# Binder design against the small ribosomal subunit protein bS6 (Parcubacteria group)

The target is the small ribosomal subunit protein bS6 from the Parcubacteria group, a protein of the ribosome's small subunit. The binder is a 63-residue minibinder that covers three neighbouring parts of its surface. The first is a β-sheet face with a greasy centre (Met8, Ile10, Tyr61, Leu63, Ile92) and charged or polar residues around it (Glu6, Arg88, Gln90). The second is the C-terminal helix, where Lys148 sits near Ile149, Ile152 and Leu153. The third is the chain end, Asn156 to Val159.

In the starting model, the binder's long helix lay across the sheet. Its last strand paired backbone to backbone with the target strand at His89, Ile91 and Val93, and its first strand reached the C-terminal helix.

The structures and the changes in binding both come from a computational model that scores predicted interfaces; nothing here was measured, and whether any of these designs really binds is unknown.

Target sequence: MTQRYELMYILPPTLTEDEVPGATEKITNLLKDNGAEITKEVDLGKKRLAYPIEHHQYGYYRLLELSAEPSRLAKINSVLRLATNVMRHQIIVKPIKSQVTVEREQALRARLAVKRQQRAAAEAPSVSAPEPSPVSTPSLTPEELEKKIEKILEENPNV

Starting binder, the first current lead: GLDDLPRITVEVDDEELPDGSSLSAALFALQVAEPLRPRLKSKPEPFILNIKTEKGTWTVYVN

Structure prediction before any mutation:
Amino acid sequence: MTQRYELMYILPPTLTEDEVPGATEKITNLLKDNGAEITKEVDLGKKRLAYPIEHHQYGYYRLLELSAEPSRLAKINSVLRLATNVMRHQIIVKPIKSQVTVEREQALRARLAVKRQQRAAAEAPSVSAPEPSPVSTPSLTPEELEKKIEKILEENPNV
Amino acid sequence: GLDDLPRITVEVDDEELPDGSSLSAALFALQVAEPLRPRLKSKPEPFILNIKTEKGTWTVYVN
Repeated sequence: MTQRYELMYILPPTLTEDEVPGATEKITNLLKDNGAEITKEVDLGKKRLAYPIEHHQYGYYRLLELSAEPSRLAKINSVLRLATNVMRHQIIVKPIKSQVTVEREQALRARLAVKRQQRAAAEAPSVSAPEPSPVSTPSLTPEELEKKIEKILEENPNV
Repeated sequence: GLDDLPRITVEVDDEELPDGSSLSAALFALQVAEPLRPRLKSKPEPFILNIKTEKGTWTVYVN
């Protein structure tokens, strides 16, 4: 019985843009060889790391949706840990939501989408900065991050 | 199995995961995992980060 997982992995900035497709193809083949089926891929591009990894400030991010049996996940994780050029990877399991919650969120998102269309129509297509924000999640300042880490350690004393 | 890994639970506000997406959870996990890693007693590799929100808990296998 397969389940859906998401995988984010990061390639080092020492790869040139021309080398990235070959590196991602190797990761894709590794996943397929170990029982994963890739159902979606998102190239997130070169992004600034929220925290330096191996002294690098940037990395190439890729987000995949996988279908795999839960029993295969440990093997998939281990082969990714050994893979060349993978600086970091994370496997994500989505939360289980009640049907009522899903319906409420979908309805809310539909209403917000209508409002965005109305606002966009009223405002001329701005000479929009071609500088889209690279991160959709707010980054913590170093002080906020340190406070967060201390709180995590206090709440998880046996780790 | 991965279920035997050390588990770390963190509670977050909706603003820290603004759209409740897997990408937001992954970026949050990456941001906290690197500075957290050297502070852990066992120095586990990998470990599980449970990100609790009001709408549910994300489970992230951090490597």

Each step below tested one or more substitutions on the current lead.

## Step 1: L30M

Leu30 sat in the middle of the binder's helix, against the target's Met8, Ile10, Tyr61 and Arg88. The substitution put methionine there.

Looking at L30M, the predicted binding verdict was neutral, and the current lead stayed as it was. Met30 kept Met8, Ile10 and Tyr61 and exchanged Arg88 for Gln90. Leucine and methionine are both nonpolar and similar in size, which probably explains the small effect.

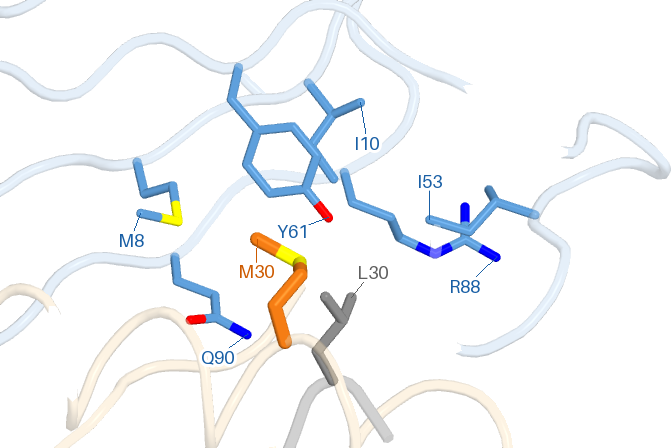
Close-up of L30M, with the old side chain in gray, the new one in orange and the target's Met8, Ile10, Ile53, Tyr61, Arg88 and Gln90 in blue. Dashes in these pictures mark polar contacts in a single prediction; a bond that most other predictions lack is treated as absent in the text.

## Step 2: E54D

Glu54 lay in a binder loop and had no steady contact with the target. The substitution kept the negative charge on a shorter side chain.

With E54D, this binder was predicted to grip the target about the same, so the lead did not change. Asp54 found no steady contact either. A like-charged swap at a spot that was not touching the target would be expected to matter little.

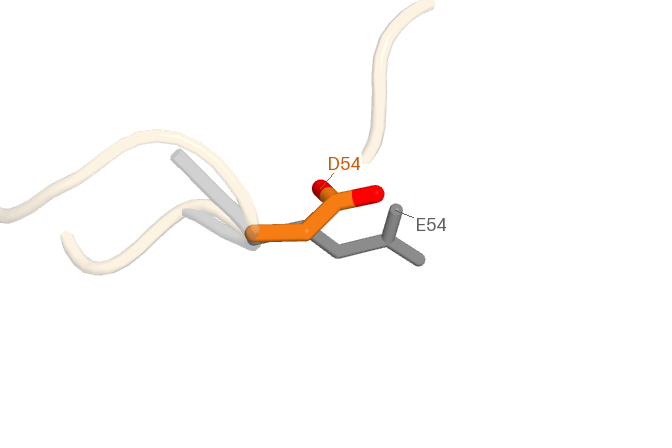
Close-up of E54D, where no target residue is close enough to be drawn.

## Step 3: S24R

Ser24, near the start of the helix, only grazed the target's Ser136. Arginine offered a much longer, positively charged side chain.

With S24R swapped in, the binder was predicted to end up binding just like the current lead, which was kept. Arg24 hydrogen-bonded to the backbone of Val135 and rested against Ser136, but elsewhere the binder's Arg39 lost its salt bridge with Glu150. The gain and the loss may have offset each other.

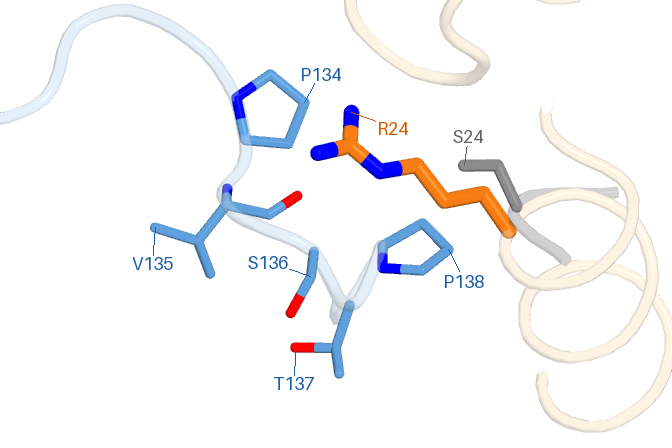
Close-up of S24R, with the target's Pro134, Val135, Ser136, Thr137 and Pro138 drawn.

## Step 4: A26L

Ala26 faced the sheet from the helix, its small side chain touching the target's Met8 and Ile92. Leucine is also nonpolar, but larger.

It seemed that A26L, placed in the current lead, was favorable to predicted binding, and it was carried forward as the new lead. Leu26 held on to Met8 and Ile92 and added Gln90. The likely reason is that a bulkier greasy side chain covers more of this greasy patch. The gain came despite a few contacts lost elsewhere, including a hydrogen bond from the binder's Asn63 to Arg81.

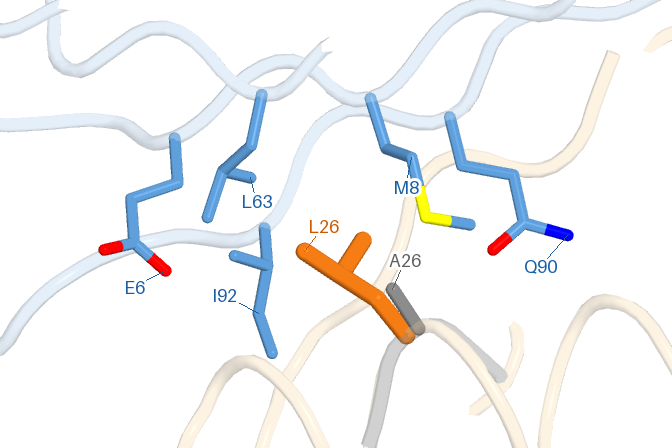
Close-up of A26L, with the target's Glu6, Met8, Leu63, Gln90 and Ile92 drawn.

## Step 5: S22P

Ser22, at the beginning of the helix, hydrogen-bonded to the target's Glu6 and touched Ile92. The substitution replaced it with proline.

Introducing S22P was predicted to lower binding to the target, and the lead was retained. Pro22 still lay against Glu6, but the hydrogen bond was gone. Proline's side chain has no polar group with which to replace it, which probably contributed to the drop.

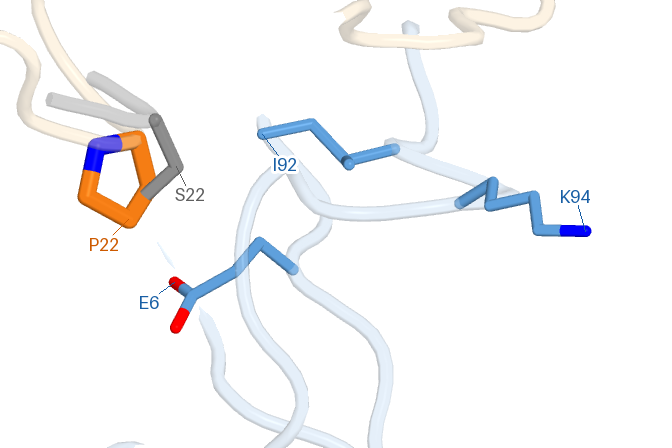
Close-up of S22P, with the target's Glu6, Ile92 and Lys94 drawn.

## Step 6: G1I

Gly1, the first residue of the binder, came only marginally close to the target's Ala74. Isoleucine added a sizeable nonpolar side chain.

Looking at G1I, the predicted binding verdict was unfavorable, and the lead stayed in place. Ile1 made no steady contact with the target. So little had been touching at this position that the contacts do not explain the drop.

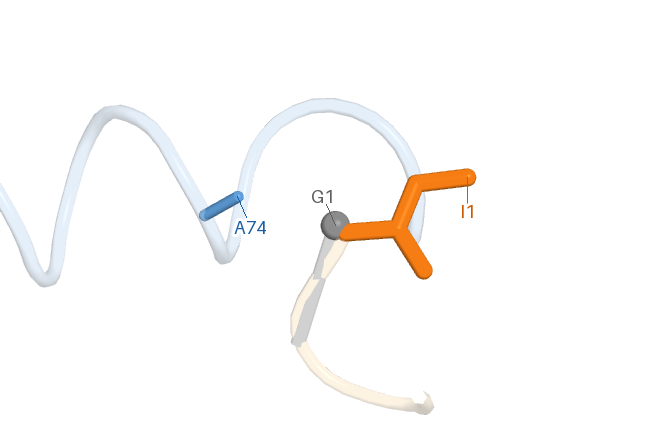
Close-up of G1I, with the target's Ala74 drawn.

## Step 7: T9I

Thr9, in the binder's first strand, reached the target's Asn156 through a hydrogen bond made by its own backbone. The substitution exchanged its polar side chain for a nonpolar one.

With T9I, this binder was predicted to grip the target about the same, and the lead was unchanged. Ile9 made the same backbone hydrogen bond to Asn156. Because that contact does not depend on the side chain, the swap probably cost little.

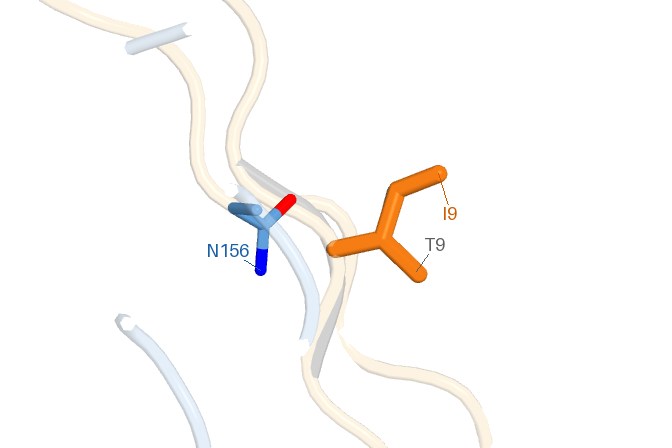
Close-up of T9I, with the target's Asn156 drawn.

## Step 8: L30M/K52I

This step paired L30M, seen in step 1, with a substitution in the binder's second strand. Leu30 was touching Met8, Ile10 and Tyr61, while Lys52 had no steady target contact.

With L30M/K52I swapped in, the binder was predicted to end up a stronger binder, and both substitutions were carried forward. Met30 now reached Arg88, His89 and Gln90 as well. Ile52 settled against Glu105, Leu108 and Arg109, a plausible source of gain since isoleucine can pack on Leu108. Nearby, the binder's Glu11 gained a salt bridge with Arg111, and its Asp13 gained one with Arg119. L30M alone had been neutral in an earlier lead, which hints at a role for K52I, but K52I was never tested alone.

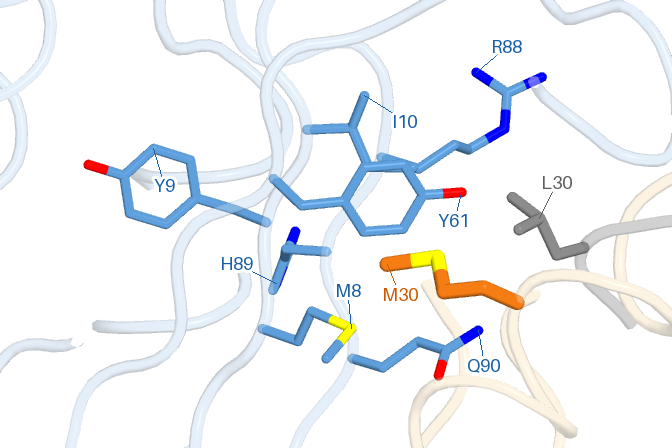
Close-up of L30M, with the target's Met8, Tyr9, Ile10, Tyr61, Arg88, His89 and Gln90 drawn.

## Step 9: E11D

Glu11, in the first strand, had a salt bridge with the target's Arg111, lay against Leu112, and made a backbone hydrogen bond to Lys148. Aspartate carries the same charge on a side chain one carbon shorter.

It seemed that E11D, placed in the current lead, was strongly unfavorable to predicted binding, and the lead was kept. Asp11 still had its salt bridge with Arg111 and its backbone bond to Lys148, and even added a salt bridge with Arg104. However, the binder's Asp13 and Asp14 both lost their salt bridges with Arg119. The shorter side chain may have disturbed this charged cluster, though the contacts do not fully account for so large a drop.

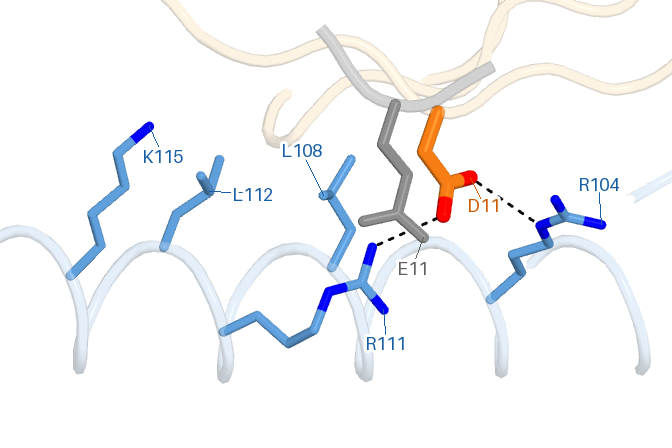
Close-up of E11D, with the target's Arg104, Leu108, Arg111, Leu112 and Lys115 drawn.

## Step 10: T57S

Thr57, in the binder's last strand, hydrogen-bonded to the target's Glu105 and rested against it. Serine keeps the hydroxyl group but drops a methyl.

Introducing T57S was predicted to leave binding to the target intact, so the lead stood. Ser57 hydrogen-bonded to both Glu105 and Lys97. Keeping the hydroxyl is the likely reason so little changed.

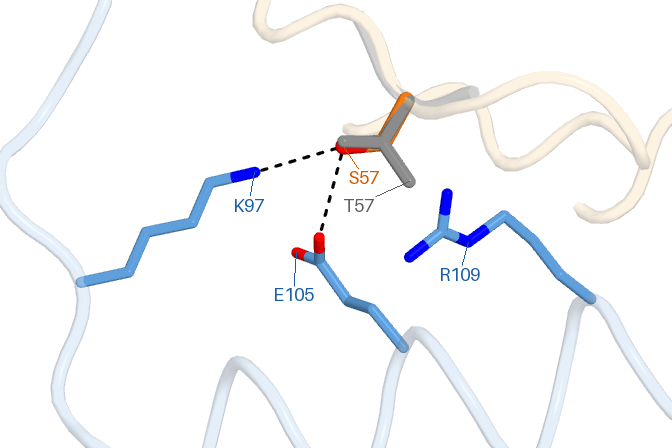
Close-up of T57S, with the target's Lys97, Glu105 and Arg109 drawn.

## Step 11: Q31E/P38E

Two helix positions changed together. Gln31 lay against the target's Ala50, and its side chain hydrogen-bonded to the backbone of Pro138 and Leu140. Pro38 had no steady contact.

Looking at Q31E/P38E, the predicted binding verdict was neutral, and neither substitution was kept. Glu31 stayed near Ala50 and hydrogen-bonded to Ser139 instead, while Glu38 came to rest on Tyr51. One set of polar contacts probably stood in for another, although the pair does not show what each substitution did alone.

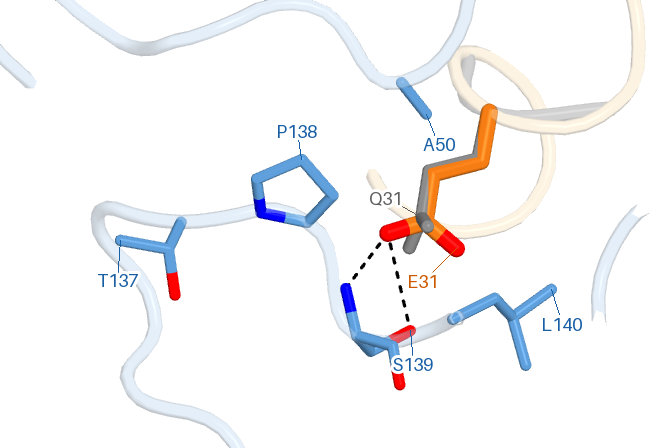
Close-up of Q31E, with the target's Ala50, Thr137, Pro138, Ser139 and Leu140 drawn.

## Step 12: P46E

Pro46, in a binder loop, just brushed the target's Arg81. Glutamate brought a negative charge to the same place.

With P46E, this binder was predicted to grip the target better, and the substitution was carried forward into a new lead. Glu46 lay along Arg81 and formed a salt bridge with it. Pairing opposite charges, where proline had offered none, is the likely reason.

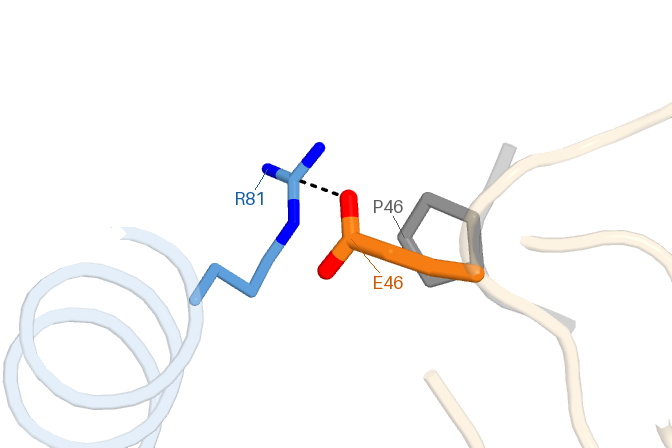
Close-up of P46E, with the target's Arg81 drawn.

## Step 13: L40F

Leu40, in the loop after the helix, touched Val159, the target's last residue. Phenylalanine is larger and aromatic.

With L40F swapped in, the binder was predicted to end up binding just like the current lead, which was kept. Phe40 touched the same Val159 and no other target residue steadily. The extra size apparently found nothing more to cover.

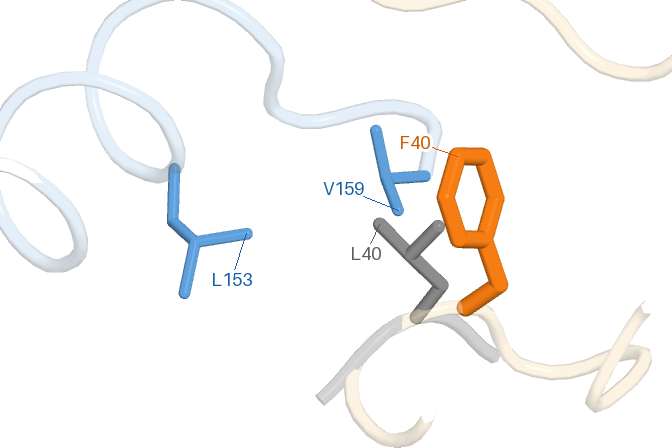
Close-up of L40F, with the target's Leu153 and Val159 drawn.

## Step 14: T9I/S24D

T9I returned, this time with a change at position 24. Thr9 made its backbone hydrogen bond to Asn156, and Ser24 hydrogen-bonded to Thr137.

It seemed that T9I/S24D, placed in the current lead, was inconsequential for predicted binding, and the lead remained. Ile9 kept the backbone bond. Asp24 hydrogen-bonded to Thr137 through both its backbone and its side chain. Like serine, aspartate can hydrogen-bond there, which fits the flat result.

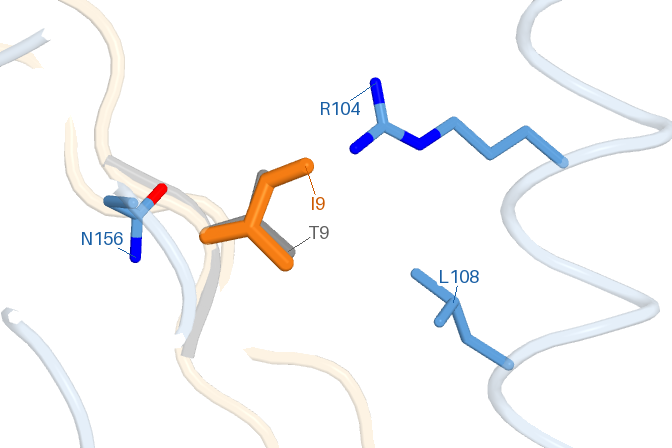
Close-up of T9I, with the target's Arg104, Leu108 and Asn156 drawn.

## Step 15: L26G

Leu26, introduced in step 4, was resting on Met8 and Ile92. Glycine removed the side chain altogether.

Introducing L26G was predicted to lower binding to the target by a wide margin, and the lead was kept. Gly26 barely reached Met8, Gln90 and Ile92. The likely reason is the loss of greasy bulk over the sheet, in line with leucine's predicted advantage over alanine.

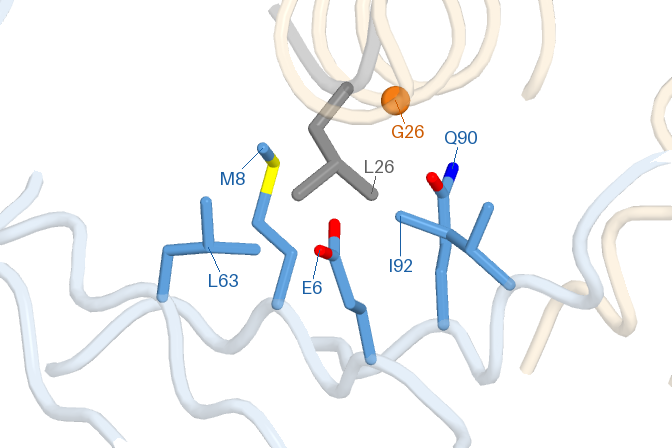
Close-up of L26G, with the target's Glu6, Met8, Leu63, Gln90 and Ile92 drawn.

## Step 16: E16M

Glu16, in the loop before the helix, lay against the target's Lys148 and formed a salt bridge with it. Methionine is uncharged and nonpolar.

Looking at E16M, the predicted binding verdict was neutral, and the lead was not replaced. Met16 touched both Lys148 and Leu140. The new nonpolar contact with Leu140 may have made up for the lost salt bridge.

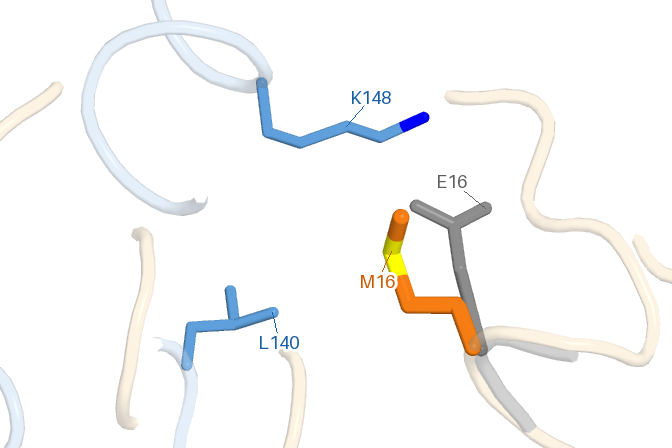
Close-up of E16M, with the target's Leu140 and Lys148 drawn.

## The overall best

The best design was the lead set in step 12. It carries A26L, L30M, K52I and P46E, and its predicted binding was far better than that of the starting design.

Final binder: GLDDLPRITVEVDDEELPDGSSLSALLFAMQVAEPLRPRLKSKPEEFILNIITEKGTWTVYVN

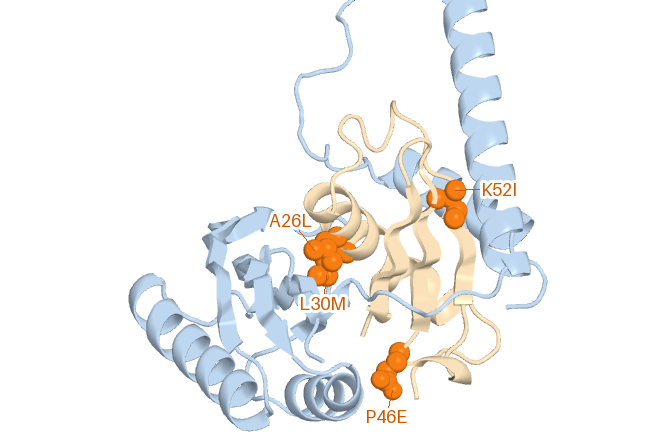
The whole final complex, with the target in pale blue, the binder in pale orange and the side chains that differ from the start as orange spheres.

## What this target wants from a binder

The clearest lesson is at position 26, which faces Met8 and Ile92. The predictions favor a bulky nonpolar side chain: leucine ranked above alanine and far above glycine. Position 30, also over the sheet, accepted leucine or methionine.

Near the target's arginines, the predictions favor well-placed negative charge. Glu46 opposite Arg81 was predicted to help by itself. At position 11, near Arg111, charge was not enough: glutamate was strongly preferred to aspartate. Position 52, by Leu108, seems to suit isoleucine, but that rests on a paired test. At position 22, serine, which can hydrogen-bond to Glu6, was favored over proline.

Other positions were forgiving. Position 9 holds Asn156 through its backbone, so its side chain mattered little. Positions 16, 24, 40 and 57 also tolerated the changes tried, and so did 54, though only in the starting design.

The predictions therefore advise against emptying position 26, shortening Glu11 or placing proline at 22. Isoleucine at position 1 is also best avoided, for reasons the contacts do not reveal.